The target is a dinitrogenase iron-molybdenum cofactor biosynthesis domain-containing protein from Pseudomonadota.

Target sequence: MRIAVASQNFRTVTPHAGKTRRFLIFEVATGAPAREAGRLDLPKELSIHEFRGEGPHPLDEVEAVIAGSAGEGFVRRMAARGIRAVATAETDPAEAAAALAAGRLRPAAPHDHDDEDGCCH

Starting nanobody, numbered sequentially rather than by an antibody scheme: EVQLVESGGGVVQPGGSLRLSCAASGFTISFRAMYWYRQAAGIERELIAAIFRNGVTHYVDSVKGRFTISRDNSENTMYLQMNSLRAEDTGLYYCARISLSFDPDGNLLGFSLSWGQGTLVTVSS

Predicted structure:
């Protein structure tokens, strides 16, 4: 199972998936610690915000994308490519990836409104 | 080793049908997006269809309604059913998957497509 975690600093889970171009890529087997397989620092034209093409995208290689929050537009764009967008309160990227694969990922924090950049609509 | 093998090409009259196959090995086809491309003589390869992990499909306008992409996960094989073929559909047909490469530090080195050898489709008048 290959899982991407939005991580602007490559150390912690980024709160807002729609704006980040940086992801940690994990390989996960159920019941095992997540293994970091690589890092994406996407150029602007391949950011999910900017990408309009029908052709291949680097994130097409993952089953899911994890972030601290995910606006409905980001969720729809990912789903249109067969990618599950998942929000979590977990801040450790490797733990988040392993927990998702195990079906025990913590939900996003109880939220008043955490869509400052990705949701206005 | 990742391999993609296209087959099912041949000569067909206009209005005819063909079904292309893309047999995959070294990876599980159901866990990723897969693509069909074609190349007419003297032209760059062009995307014609995609199937994503959840079964969502996309087609370019020139083949929409005539071509159907599908896959059989038990055979690890993708298909392209081509109906109502036209002379302009003549070309070499490739299936493809994404390939990512990383350096030893884990940074993305490249993003490219892996292809098979292609299968030739000729629509003769």
């Amino acid at each position: 199972m290959r899982i991407a975690v939005a991580s602007q600093n490559f150390r912690t889970v980024t709160p807002h998936a729609g704006k980040t171009r940086r992801f940690l890529i994990f390989e996960v087997a159920t019941g095992a610690p997540a293994r970091e397989a690589g890092r994406l620092d996407l150029p602007k034209e391949l950011s999910i915000h900017e990408f309009r093409g029908e052709g291949p995208h680097p994130l097409d290689e993952v089953e899911a994308v994890i972030a601290g929050s995910a606006g409905e537009g980001f969720v729809r764009r990912m789903a249109a490519r067969g990618i599950r967008a998942v929000a979590t309160a977990e801040t450790d990227p490797a733990e988040a990836a392993a927990a998702l694969a195990a079906g025990r990922l913590r939900p996003a924090a109880p939220h008043d409104h955490d869509d400052e950049d990705g949701c206005c609509h | 080793e990742v391999q993609l093998v296209e087959s099912g090409g041949g000569v067909v009259q206009p209005g005819g049908s063909l079904r292309l196959s893309c047999a995959a090995s070294g990876f599980t086809i159901s866990f990723r997006a897969m693509y069909w491309y074609r190349q007419a003589a003297g032209i760059e390869r062009e995307l014609i269809a995609a199937i994503f992990r959840n079964g969502v499909t996309h087609y370019v306008d020139s083949v929409k309604g005539r071509f159907t992409i599908s896959r059989d996960n038990s055979e690890n094989t993708m298909y392209l059913q081509m109906n109502s073929l036209r002379a302009e559909d003549t070309g070499l047909y490739y299936c493809a998957r994404i390939s990512l490469s990383f350096d030893p530090d884990g940074n993305l080195l490249g993003f490219s497509l892996s292809w098979g050898q292609g299968t030739l489709v000729t629509v003769s008048s």

Every structure and effect on binding here is a computed estimate, presumably reasonable but never measured.

Problem: In the binder's CDR3, Leu108 touches target Leu40 and shares a backbone hydrogen bond with target Arg39, while Phe111 lies against target Pro56, His57 and Pro58. Are Leu108Phe and Phe111Gln together likely to strengthen binding?

Solution: Yes, likely, and this variant becomes the reference for later rounds. Phe108 keeps the old contacts and also reaches target Leu42 and Pro58. Gln111 stays against Pro58 and hydrogen-bonds to the Pro56 backbone. Fuller packing and the new bond may outweigh lost contacts with target Ala79 and Asp60, though neither mutation can be credited alone.

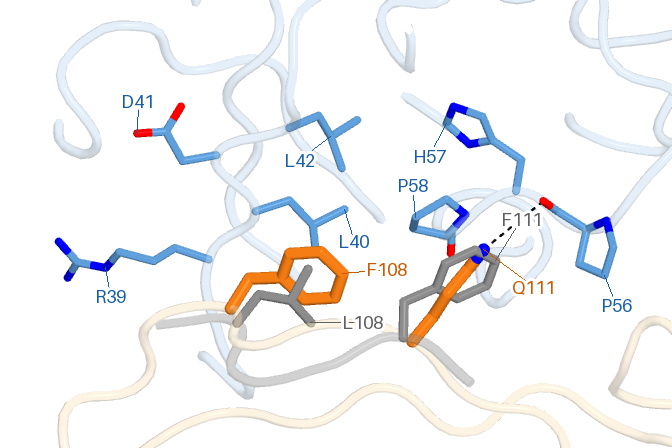
Leu108Phe and Phe111Gln near target Leu40, Leu42, Pro56 and Pro58, with old side chains gray, new ones orange and target residues blue. Dashes in these pictures mark polar contacts in a single prediction; the text counts only contacts that most of the models share.

Problem: Binder Phe52, in CDR2, rests on target Arg81, and binder Gln111 bonds to the target's Pro56 backbone. Does combining Phe52Leu with Gln111Phe enhance binding?

Solution: No, it reduces predicted binding. Leu52 still meets Arg81, and Phe111 touches target Pro56 and Pro58 without the hydrogen bond. Losing either that bond or the ring at 52 could be responsible.

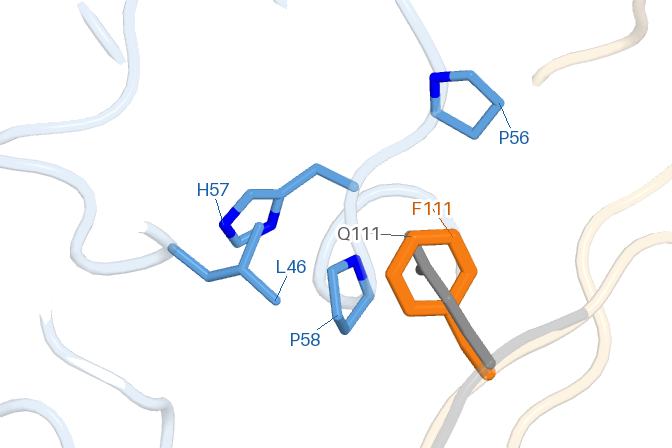
Gln111Phe beside target Pro56, His57 and Pro58.

Problem: Leu100, in CDR3, sits against target Pro58 and Glu61. Would Leu100Asn make a stronger or weaker binder?

Solution: Much weaker, by prediction, with no reliable bound arrangement. A polar amide probably replaces leucine poorly against the nonpolar proline ring.

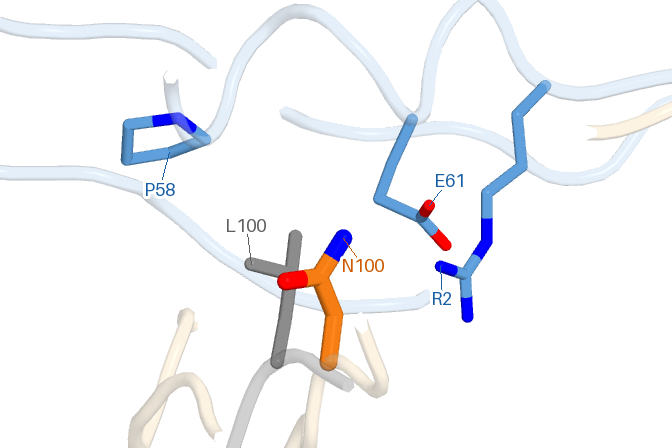
Leu100Asn overlaid on the reference pose, near target Pro58 and Glu61.

Problem: In CDR3, Phe102 covers target Gly38 and Leu40, and Gly106 shares a backbone hydrogen bond with target Arg39. Does a variant with Phe102Tyr and Gly106Glu bind less well than the reference?

Solution: Yes, it is predicted to bind far less well. Tyr102 retains only Gly38, and Glu106 makes no lasting target contact. The backbone pairing may need glycine's flexibility, or the added hydroxyl may suit Leu40 poorly.

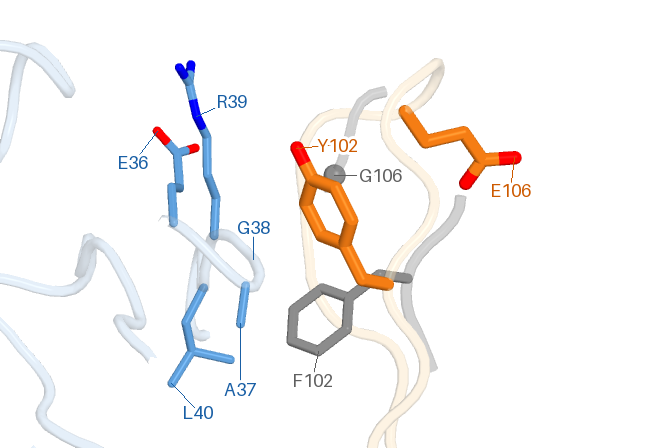
Phe102Tyr and Gly106Glu along target Gly38, Arg39 and Leu40.

Problem: Tyr35, in CDR1, leans on target Pro56 and hydrogen-bonds to target Asp60, while binder Phe52 meets target Arg81. Are Tyr35Lys and Phe52Ala likely to strengthen binding?

Solution: No, they probably weaken it greatly, and the binder cannot be placed with confidence. Removing both rings plausibly costs more packing than any attraction between lysine and Asp60 could repay.

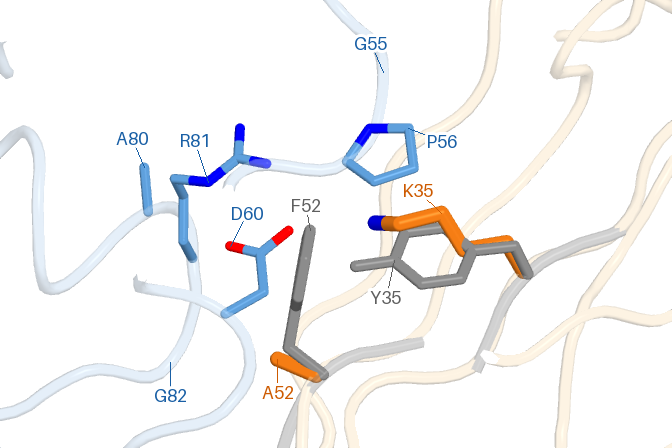
Tyr35Lys and Phe52Ala overlaid on the reference pose, near target Pro56, Asp60 and Arg81.

Problem: The binder's Phe52 ring lies against target Arg81. Does Phe52Gly enhance binding?

Solution: No, modelled binding falls. Gly52 only grazes Arg81, presumably because it has no side chain for the arginine to rest on.

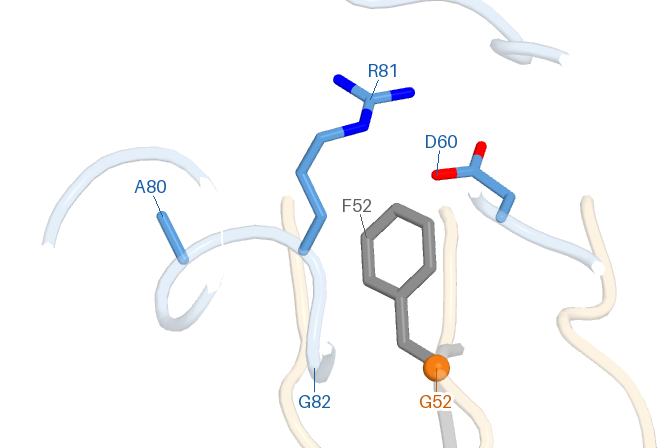
Phe52Gly near target Asp60 and Arg81.

Problem: Ala33, in CDR1, just brushes target Asp60. Would Ala33Gly give a stronger or weaker binder?

Solution: A much weaker one is predicted. Gly33 brushes Asp60 too, so the contacts do not explain the drop. Glycine may loosen the loop.

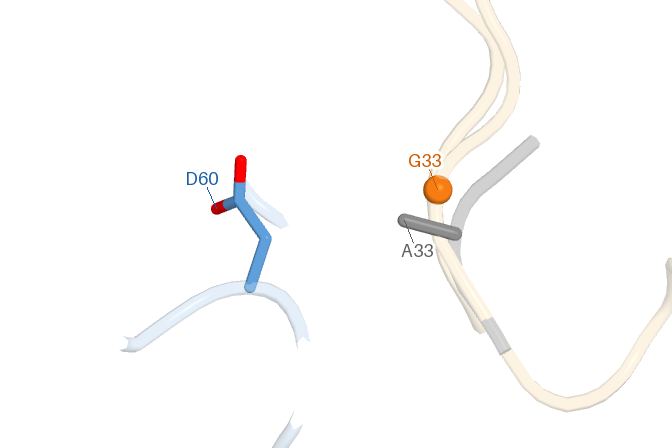
Ala33Gly beside target Asp60.

Problem: In CDR2, Phe52 touches target Arg81, and Arg53 touches target Glu63. With Phe52Asp and Arg53Phe, does the nanobody bind less well than the reference?

Solution: Yes, far less well in the prediction, which yields no trustworthy complex. Adding a negative charge and removing a positive one probably suits this acidic neighbourhood poorly, though the mutations' effects cannot be separated.

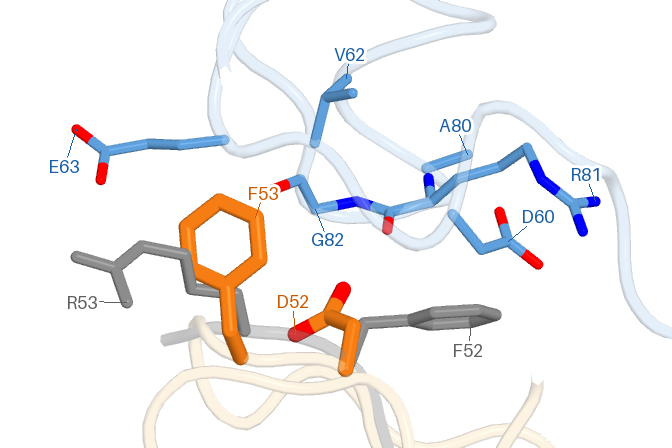
Phe52Asp and Arg53Phe near target Asp60, Glu63 and Arg81.

Problem: Binder Phe108 nestles among target Leu40, Leu42 and Pro58, its backbone bonded to target Arg39. Is Phe108Gln likely to strengthen binding?

Solution: No, it probably weakens it sharply, and the binder's placement becomes uncertain. This hydrophobic patch seems to need a nonpolar partner, which glutamine is not.

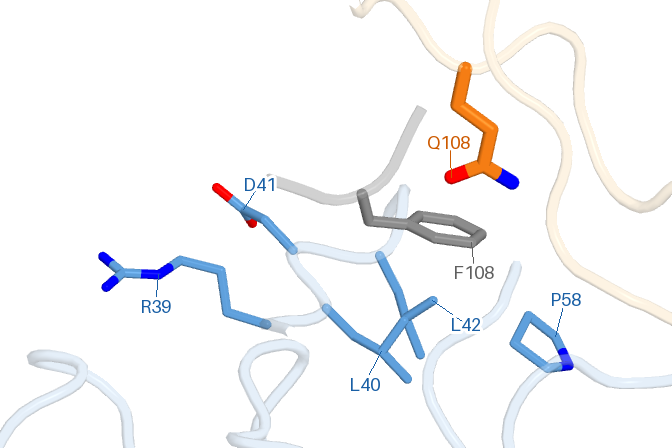
Phe108Gln overlaid on the reference pose, among target Leu40, Leu42 and Pro58.

Problem: Binder Tyr35 engages target Pro56 and Asp60, while Val56 in CDR2 scarcely reaches target Ala79 and Ala80. Does pairing Tyr35His with Val56Leu enhance binding?

Solution: No, it greatly reduces predicted binding. Leu56 settles against Ala80 and His35 keeps Pro56, but the hydrogen bond to Asp60 disappears. Binder Arg32 also comes close to the like-charged target Arg2. The lost bond is a plausible cause, though this round cannot isolate it.

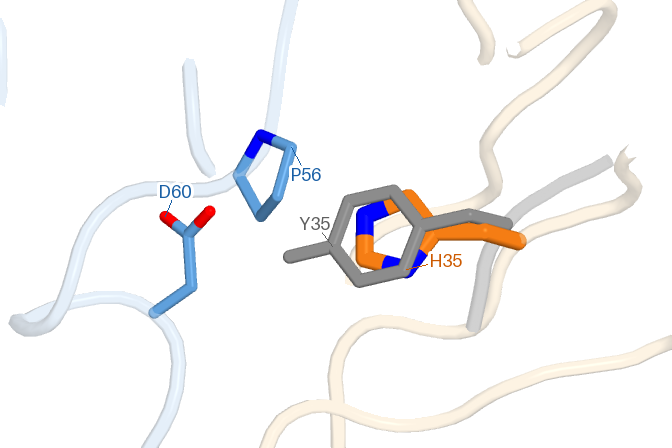
Tyr35His beside target Pro56 and Asp60.

Problem: The reference retains Tyr35, touching target Pro56 and bonded to target Asp60. Would Tyr35His alone make a stronger or weaker binder?

Solution: Far weaker, as modelled, so the drop does not require Val56Leu. His35 touches Pro56 but misses Asp60, and binder Gln111 loses its bond to the Pro56 backbone. Histidine is probably too short to stand in for tyrosine's hydroxyl.

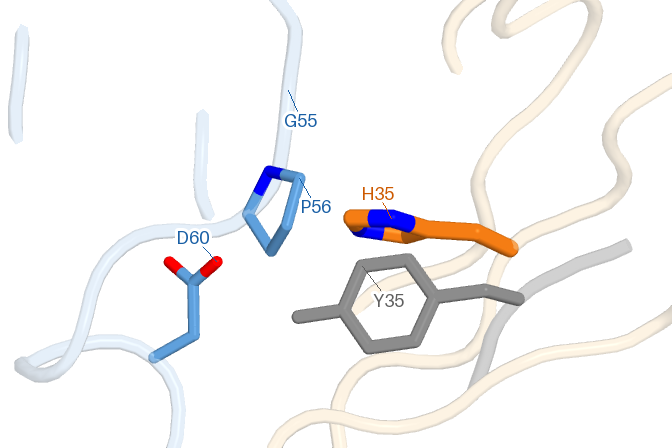
Tyr35His near target Gly55, Pro56 and Asp60.

Problem: Binder Phe52 offers target Arg81 a flat aromatic face. Does the Phe52Asn variant bind less well than the reference?

Solution: Yes, it is expected to bind less well. Asn52 touches target Arg81 and Gly82 and even hydrogen-bonds to the target's Ala80 backbone. Those gains apparently do not replace the ring's broad surface.

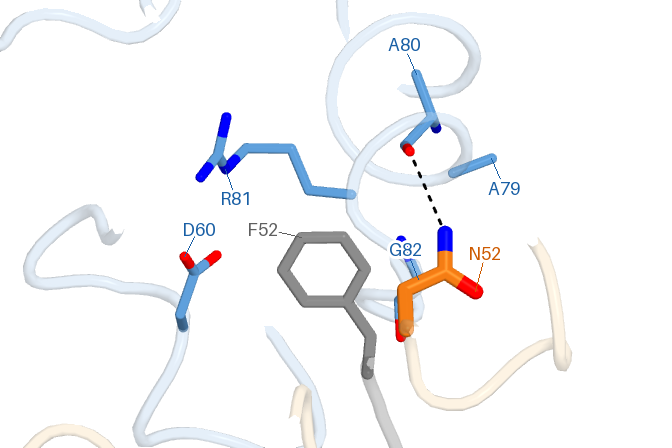
Phe52Asn beside target Ala80, Arg81 and Gly82.

Problem: Asn54, in CDR2, has no consistent contact with the target in the reference. Is Asn54Arg likely to strengthen binding?

Solution: Yes, likely, and Arg54 joins Phe108 and Gln111 in the new reference. It hydrogen-bonds to the backbone of target Gly82 and lies against target Arg84, while binder Val56 settles onto target Ala80. The longer side chain seems to span a gap that asparagine cannot, despite the like charge on Arg84.

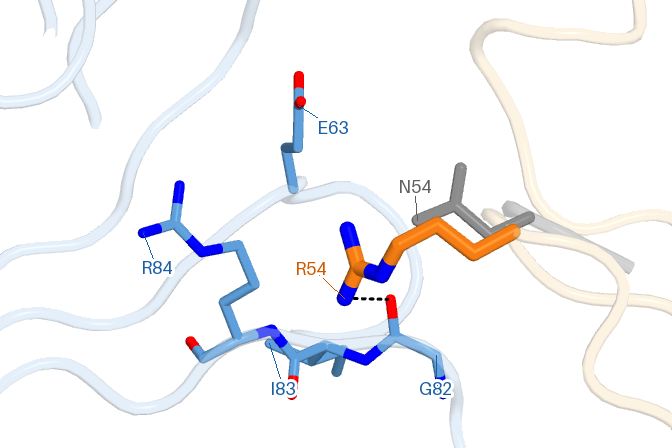
Asn54Arg near target Glu63, Gly82 and Arg84.

Problem: In this reference, Phe52 contacts both Asp60 and Arg81 of the target. Does Phe52Leu alone enhance binding?

Solution: No, it reduces computed binding. Leu52 keeps only Arg81. Binder Val56 slips off target Ala80, and binder His58 trades its contacts with target Glu54 for a bond to the Ala80 backbone. Hydrophobicity alone appears insufficient here, and the ring's shape probably matters.

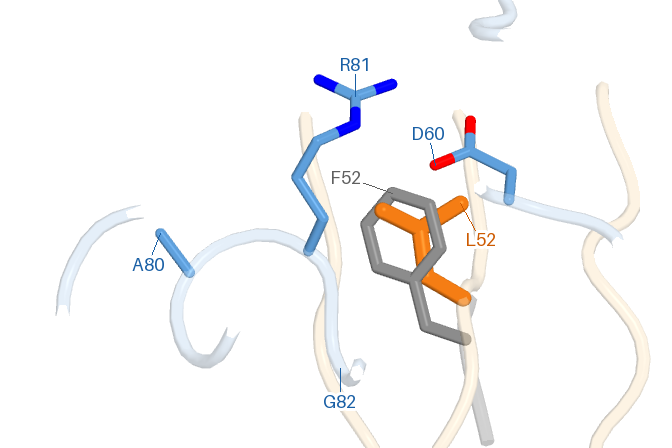
Phe52Leu near target Asp60, Ala80 and Arg81.

Problem: Binder Phe52 touches target Asp60 and Arg81. Binder Arg53 now hydrogen-bonds to the target backbone at Asp60, Glu61 and Val62, and rests on Val62 and Glu63. Does a variant with Phe52Trp and Arg53Tyr bind less well than the reference?

Solution: Yes, far less well by prediction. Trp52 keeps only Arg81, and Tyr53 preserves the packing but none of the hydrogen bonds. Tyrosine cannot reproduce arginine's array of donors, a likely cost, although tryptophan's bulk may also contribute.

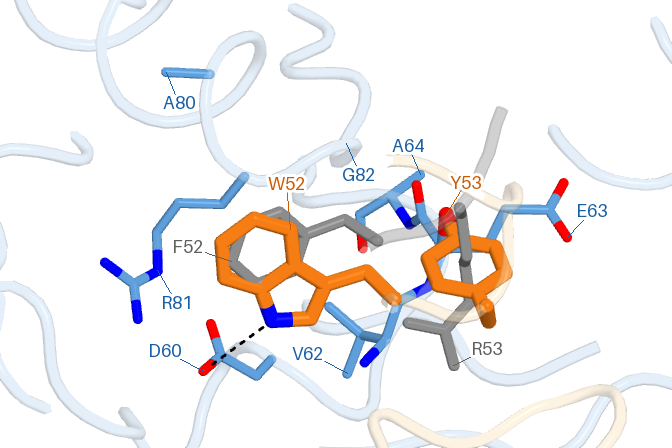
Phe52Trp and Arg53Tyr near target Asp60, Val62, Glu63 and Arg81.

The best design of the series carries Asn54Arg, Leu108Phe and Phe111Gln. Its interface is confidently modelled, and it is predicted to bind far better than the starting nanobody.

Its sequence: EVQLVESGGGVVQPGGSLRLSCAASGFTISFRAMYWYRQAAGIERELIAAIFRRGVTHYVDSVKGRFTISRDNSENTMYLQMNSLRAEDTGLYYCARISLSFDPDGNFLGQSLSWGQGTLVTVSS

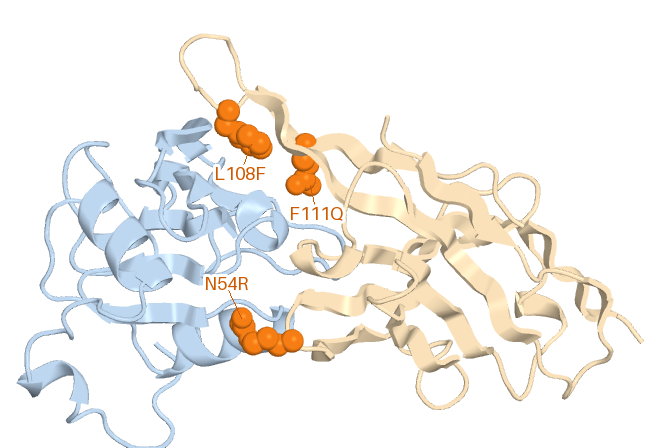
The final complex, with the target pale blue, the binder pale orange and the side chains that differ from the start as orange spheres.

Against this target, the predictions favor a CDR3 that covers target Leu40, Leu42 and Pro58 with nonpolar side chains, here Leu100, Phe102 and Phe108. Binder Gly106 and Gln111 add hydrogen bonds to the target backbone, although positions 102, 106 and 111 are varied only in paired mutations.

Around the target's acidic stretch from Asp60 to Glu63, they favor alanine at binder position 33, a tyrosine at 35 that reaches Asp60, and phenylalanine at 52 against target Arg81. Long hydrogen-bond donors suit binder positions 53 and 54, with the evidence for arginine clearer at 54.

The predictions argue against polar amides at binder positions 100 and 108, glycine at 33, histidine at 35, and smaller side chains at 52, even one that adds a hydrogen bond.